A tyrosine on a helix of the target, a YqcC-like domain-containing protein from an unclassified Halothiobacillus, lay at the heart of the modelled binding site. The starting binder, a 121-residue nanobody, surrounded it with residues from CDR1, CDR3 and the framework. All structures and changes in binding were predicted by computation, and none was checked by experiment.

Target sequence: MGGAIMASKTPSASELFSLLDEIAHILREIGLNTERPTDAAMASTAPFCFDTLAFHAWLEWVFLPRMQQTIEQERNLAAPCNIAPLAEYQFATYAEPTHHLLALLTELDTQINAYFHLPMENQK

Starting nanobody sequence: EVQLVESGGGLVQPGGSLRLSCAASGRTSSIYNMGWFRQAPGKGRELVASIFIGDGYTYYPDSVEGRFTISRDNAKRMVYLQMNSLRAEDTAVYYCAALAEFSSLNFHLYWGQGTQVTVSS

Co-folded model of the target and the binder:
Amino acid sequence: MGGAIMASKTPSASELFSLLDEIAHILREIGLNTERPTDAAMASTAPFCFDTLAFHAWLEWVFLPRMQQTIEQERNLAAPCNIAPLAEYQFATYAEPTHHLLALLTELDTQINAYFHLPMENQK
Amino acid sequence: EVQLVESGGGLVQPGGSLRLSCAASGRTSSIYNMGWFRQAPGKGRELVASIFIGDGYTYYPDSVEGRFTISRDNAKRMVYLQMNSLRAEDTAVYYCAALAEFSSLNFHLYWGQGTQVTVSS
Repeated sequence: MGGAIMASKTPSASELFSLLDEIAHILREIGLNTERPTDAAMASTAPFCFDTLAFHAWLEWVFLPRMQQTIEQERNLAAPCNIAPLAEYQFATYAEPTHHLLALLTELDTQINAYFHLPMENQK
Repeated sequence: EVQLVESGGGLVQPGGSLRLSCAASGRTSSIYNMGWFRQAPGKGRELVASIFIGDGYTYYPDSVEGRFTISRDNAKRMVYLQMNSLRAEDTAVYYCAALAEFSSLNFHLYWGQGTQVTVSS
């Protein structure tokens, strides 16, 4: 056996947790944090709970905790994560300064897919 | 895949009206929201109208509310933008957009090619 195999392009779980924390921090910083929604609201079957939650509430209380749990428990994702297009569309209605938040969510898609060895989103 | 084709753009005088159309084809069953964005030269794209496919809820920013109306024809897979009381500042390329979710956390935003609207004397 030769030298050690170096893993150089895959983010660590620790790096992903830092990115998730940074997203949560920016939500608070720009005033988009909320009180915890009801369990019924968070159980909606609509995409991103659009019938019961504001997008930023779904992001804070459903998306971020679920992603953290998935990484902590070493579960697989069934398909590539591609949240940035949703965020781009939804933030177009926001008065708050969301450009940094969108940039972080775009980076998260890249890093999550690299971590889980999933293909990058293909627009074709 | 989803394909979007806009039509109905053109030159119109201030105070005039124009109706844009967007035809959606392909995997349209995964679309839950459609909208219109516009982009003036040197500016970013901005949302001017959107509609949820399920319940028909519509959204408009203040700059166009009361003047623009989004509507849909689900049977023909069409979305329309009726633009009234047009102003010079409405001059832009108008894009149809569709937001779809194919699987959990796998969202796709599709764009048409754009149609030019010019409001000029």

Residues were numbered sequentially along each chain, without an antibody numbering scheme, which made that tyrosine target Y89. Each design carried one substitution in the template, the best binder up to that point.

The first design introduced L109Q in CDR3, where the leucine had rested against target E88 and Y89. This was likely a much poorer binder than the template. No reliable bound structure emerged, and leucine was retained. A polar amide was probably a poor replacement for a hydrocarbon covering the tyrosine ring and the aliphatic part of the glutamate.

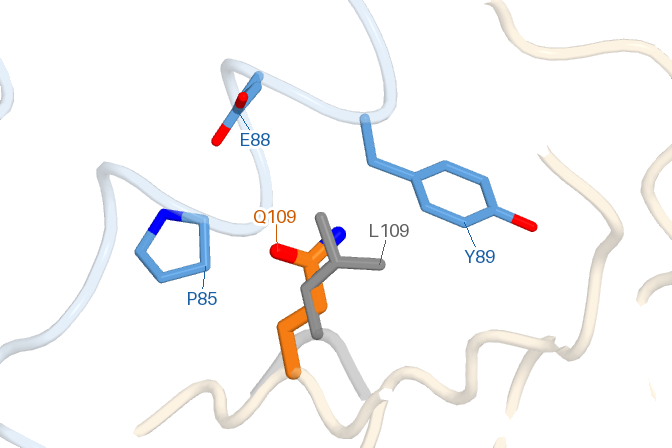
Binder substitution L109Q, with the old side chain in gray, the new one in orange, and target P85, E88 and Y89 in blue. These views use one predicted model apiece and draw its polar contacts as dashes; a bond that most other predictions lack is treated as absent in the text.

L99S replaced another CDR3 leucine, which had contacted target L86 and Y89. The serine form was predicted to perform far worse than the template and was dropped. It could not be placed on the target with confidence. The small, polar side chain presumably left a gap in the hydrophobic packing.

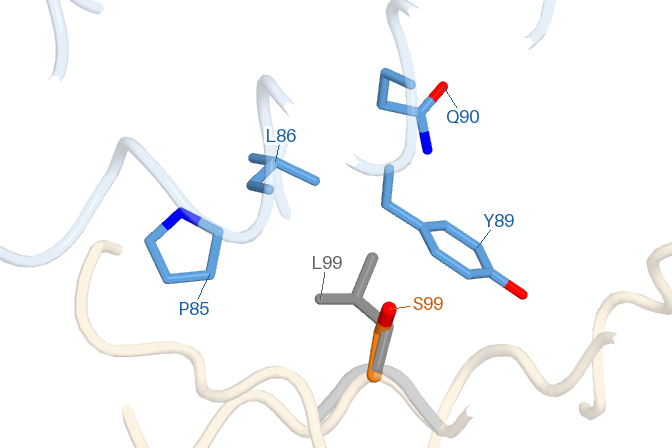
L99S overlaid on the template pose, with target P85, L86, Y89 and Q90.

N106K changed a CDR3 asparagine that had only grazed target P80, N82 and E121. The substitution made predicted binding much weaker and was not kept. The binding mode became uncertain, and the asparagine's slight contacts did not explain so large a loss.

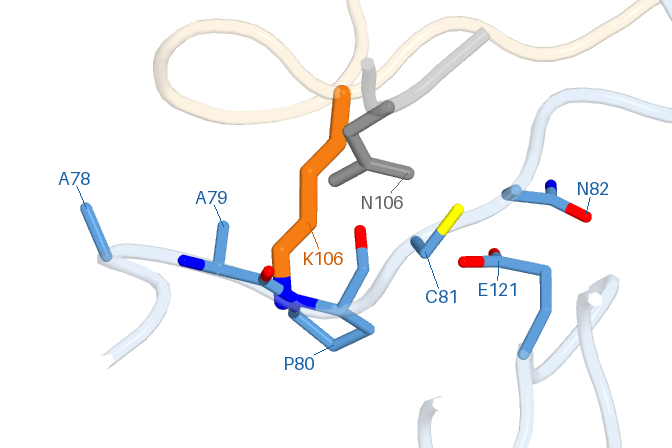
N106K overlaid on the template pose, near target P80, C81, N82 and E121.

In CDR1, Y32W replaced a tyrosine that had lain against target P47 and F48. The result was expected to be a far poorer binder, so the template stood. No convincing complex was obtained. The larger, rigid indole may have been difficult to fit against this target loop.

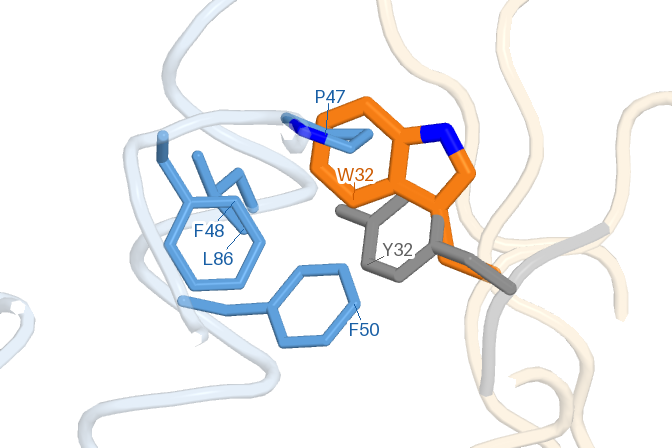
Y32W superimposed on the template pose, with target P47, F48, F50 and L86.

E101Q removed the charge from a CDR3 glutamate that had packed against target P47. In the calculations, the glutamine form performed better than the template. Q101 kept the proline contact, while binder L105 gained a contact with target C81 and binder H108 lost its packing against target E121. A neutral amide of similar shape plausibly cost less to desolvate beside the nonpolar proline ring. This design became the template.

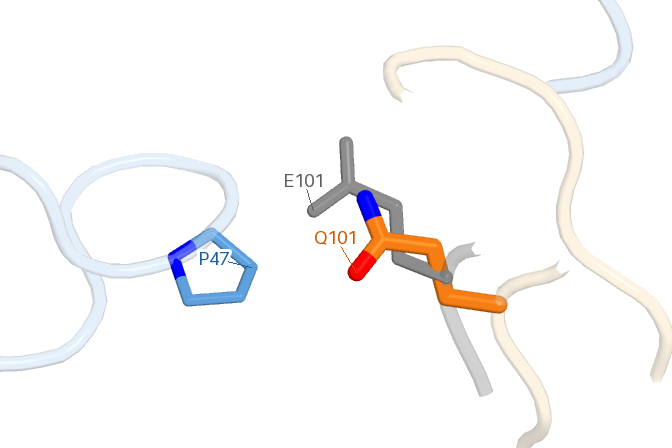
Binder substitution E101Q beside target P47.

L99Y placed an aromatic ring where leucine had met target L86 and Y89. It made computed binding much weaker and was discarded. The variant had no well-defined position on the target. Together with L99S, this suggested a space suited to a medium-sized aliphatic group, which serine underfilled and tyrosine crowded.

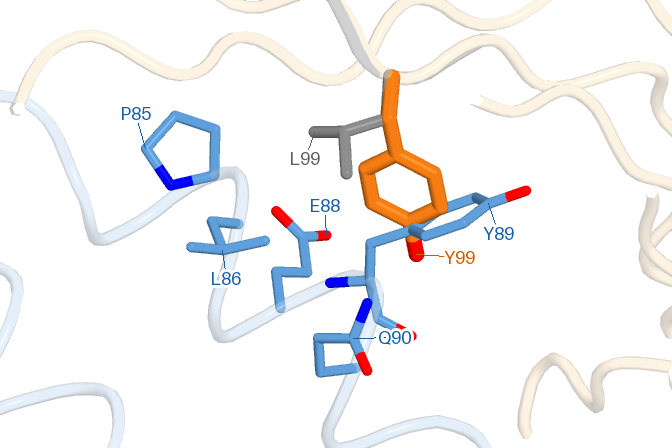
L99Y overlaid on the template pose, among target P85, L86, E88, Y89 and Q90.

F107Y added a hydroxyl to a CDR3 phenylalanine whose ring had sat among target F48, I83 and L86, and whose backbone had hydrogen-bonded to target N82. The design was likely a far poorer binder than the template, and phenylalanine stayed. Its contacts could not be assigned reliably. Burying a hydroxyl among these nonpolar side chains, without a hydrogen-bond partner, was a probable cause.

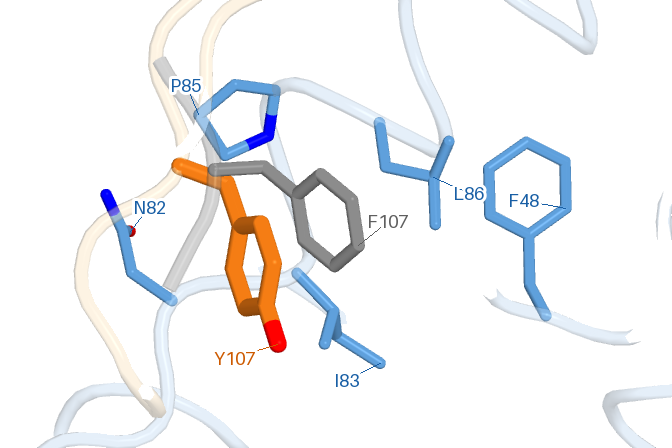
F107Y superimposed on the template pose, with target F48, N82, I83, P85 and L86.

N106L replaced the asparagine that, in this template, lightly brushed target P80 and N82. Against the target, the leucine form was predicted to perform far worse, and it was set aside. As with lysine, no dependable complex was found. Since charged and nonpolar replacements fared alike, the asparagine may have helped shape CDR3 between binder L105 and F107, both of which bonded through their backbones to target N82.

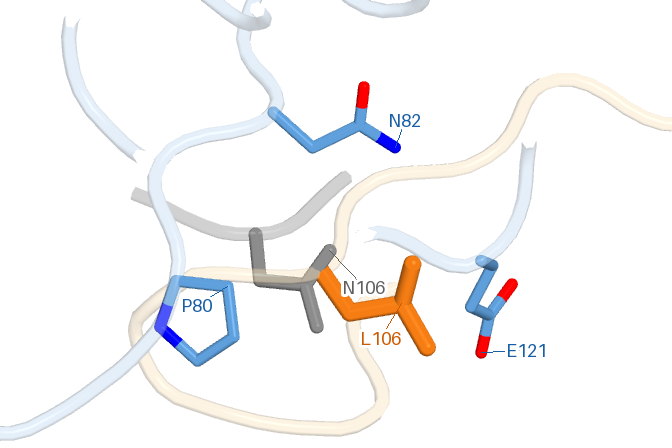
N106L overlaid on the template pose, with target P80, N82 and E121.

S104D added a negative charge at a CDR3 serine that had no persistent contact with the target. The substitution left predicted binding about the same. D104 formed a salt bridge with target R66, but the cost of desolvating and ordering the charged groups may have offset their attraction, as is common at protein surfaces. The template kept its serine.

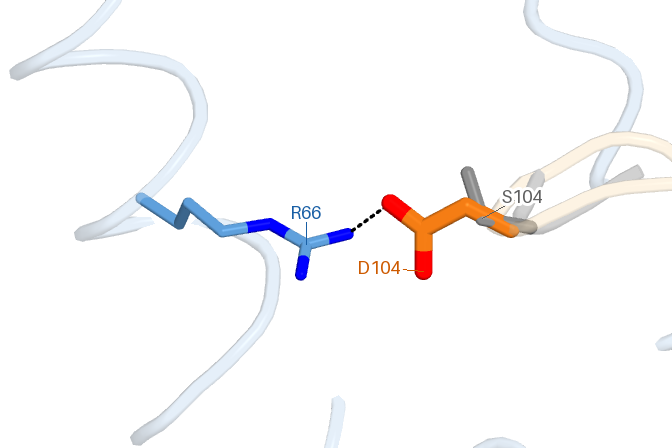
Binder substitution S104D with target R66.

In CDR2, F52Y added a hydroxyl to the ring that had leaned on target F50. This design was likely a better binder than the template and was carried forward, together with E101Q. Y52 still touched target F50, and no new contact accounted for the gain. The position may have been partly exposed to water, where a polar tip would be favorable.

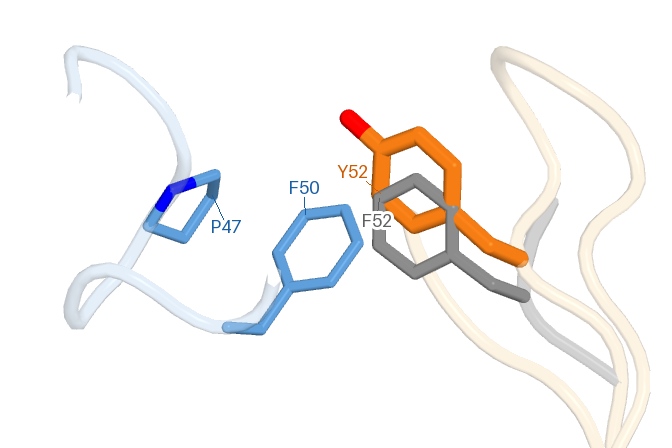
Binder substitution F52Y next to target P47 and F50.

F107Y was then made in the updated template, where the phenylalanine had the same contacts with target F48, I83 and L86 and the same backbone bonds to target N82. The tyrosine form was again computed to perform far worse and was not adopted. Once more, no trustworthy binding mode appeared. The same exchange thus had opposite predicted effects at binder positions 52 and 107, consistent with a more enclosed, nonpolar setting at 107.

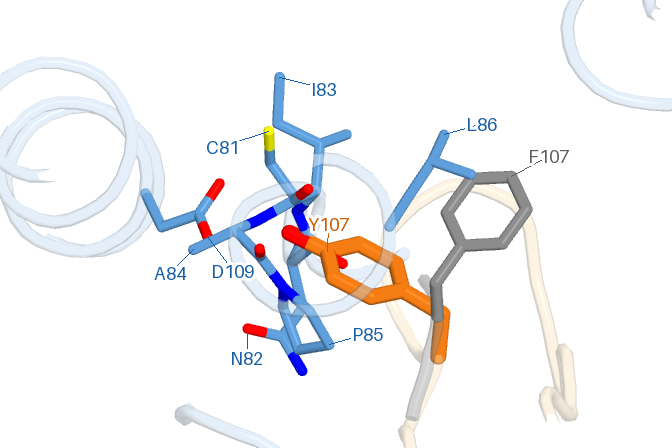
F107Y overlaid on the updated template pose, near target C81, N82, I83, P85 and L86.

Y52R exchanged the tyrosine lying against target F50 for a long, positively charged side chain. The substitution made predicted binding stronger, and the design became the template. R52 maintained the contact with target F50. Elsewhere, binder S50 gained a hydrogen bond to target Y89 as binder N33 lost one, binder L47 settled against target A92, and binder N106 lost packing against target E121. Arginine can lie against an aromatic ring while keeping its charged end hydrated, which would fit the preference for increasing polarity from phenylalanine through tyrosine to arginine. The rearrangement around target Y89 may also have contributed.

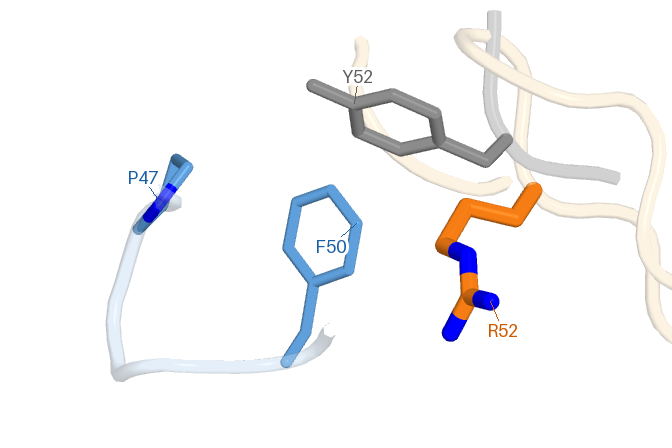
Binder substitution Y52R with target P47 and F50.

L105F enlarged a CDR3 leucine that had nestled among target W58, F63, C81 and I83, with its backbone bonded to that of target N82. The variant was expected to be a much poorer binder, and leucine was kept. F105 preserved the backbone bond and the contacts with target F63 and C81, but traded target W58 and I83 for R66, M67 and L77. Binder N33 regained its hydrogen bond to target Y89, and binder R52 and N106 bonded to the backbones of target F50 and P80, respectively. However, the backbone bond from binder G35 to target Y89 disappeared, as did the contacts of binder E1 with target K124 and binder L47 with target A92. The ring apparently did not fit the leucine's pocket and shifted the interface in a way that the added hydrogen bonds could not repay.

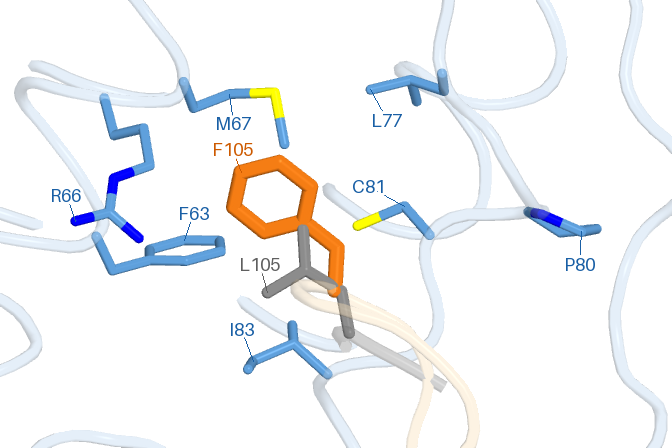
Binder substitution L105F among target F63, R66, M67, L77, C81 and I83.

Y32M replaced the CDR1 tyrosine, which by this stage rested on target P47 and F50. The methionine form was predicted to perform better than the template and took its place. M32 contacted target P47 and F48, while binder E1 lost its contact with target K124. Given the result with tryptophan, a slender, flexible, nonpolar side chain probably followed this loop's surface better than a bulky ring did.

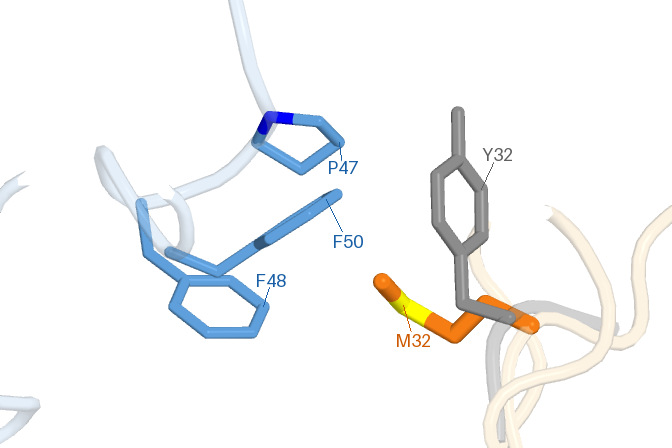
Binder substitution Y32M beside target P47, F48 and F50.

Y59M made the same exchange in CDR2, where the tyrosine had touched target T93. It made no appreciable difference to computed binding, and the template was unchanged. M59 also touched target T93, although binder L47 no longer packed against target A92. This contact seemed not to require an aromatic ring.

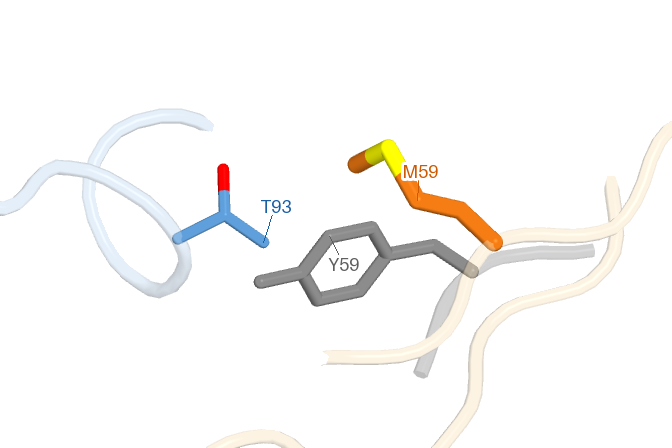
Binder substitution Y59M with target T93.

The best design overall combined Y32M, F52R (reached through tyrosine) and E101Q. It was predicted to bind far better than the starting nanobody, and its interface was modelled with confidence.

Final nanobody sequence: EVQLVESGGGLVQPGGSLRLSCAASGRTSSIMNMGWFRQAPGKGRELVASIRIGDGYTYYPDSVEGRFTISRDNAKRMVYLQMNSLRAEDTAVYYCAALAQFSSLNFHLYWGQGTQVTVSS

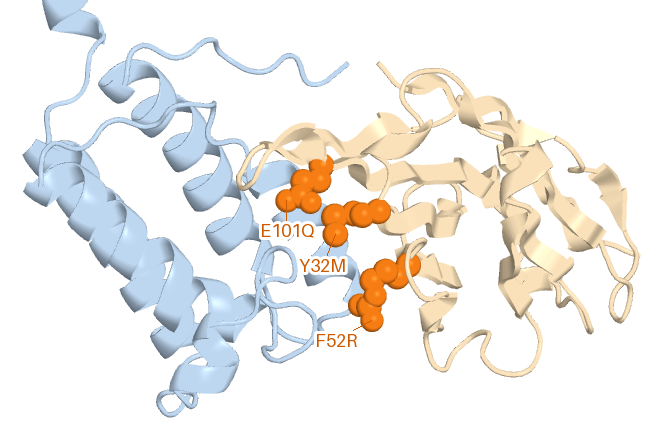
The whole final complex, with the target in pale blue, the binder in pale orange, and the side chains that differ from the start as orange spheres.

The predictions favored a binder anchored by closely fitted hydrophobic residues in CDR3. Binder L105 occupied the pocket formed by target W58, F63, C81 and I83, binder F107 lay among target F48, I83 and L86, and both bonded through their backbones to target N82. Binder L99 and L109 covered target Y89, which in the final model also hydrogen-bonded to binder S50 and the backbone of binder M34. The changes to avoid were added bulk at binder positions 99 and 105, added polarity at 99, 107 and 109, and replacement of N106, despite its slight contact with the target.

The predicted gains came from positions facing the target loop bearing P47, F48 and F50. There the calculations preferred a flexible, nonpolar methionine to a large ring at binder position 32, a long side chain with a polar end at 52, and a neutral amide to an acid at 101. Binder position 59 accepted either tyrosine or methionine, and a salt bridge from position 104 brought no predicted advantage.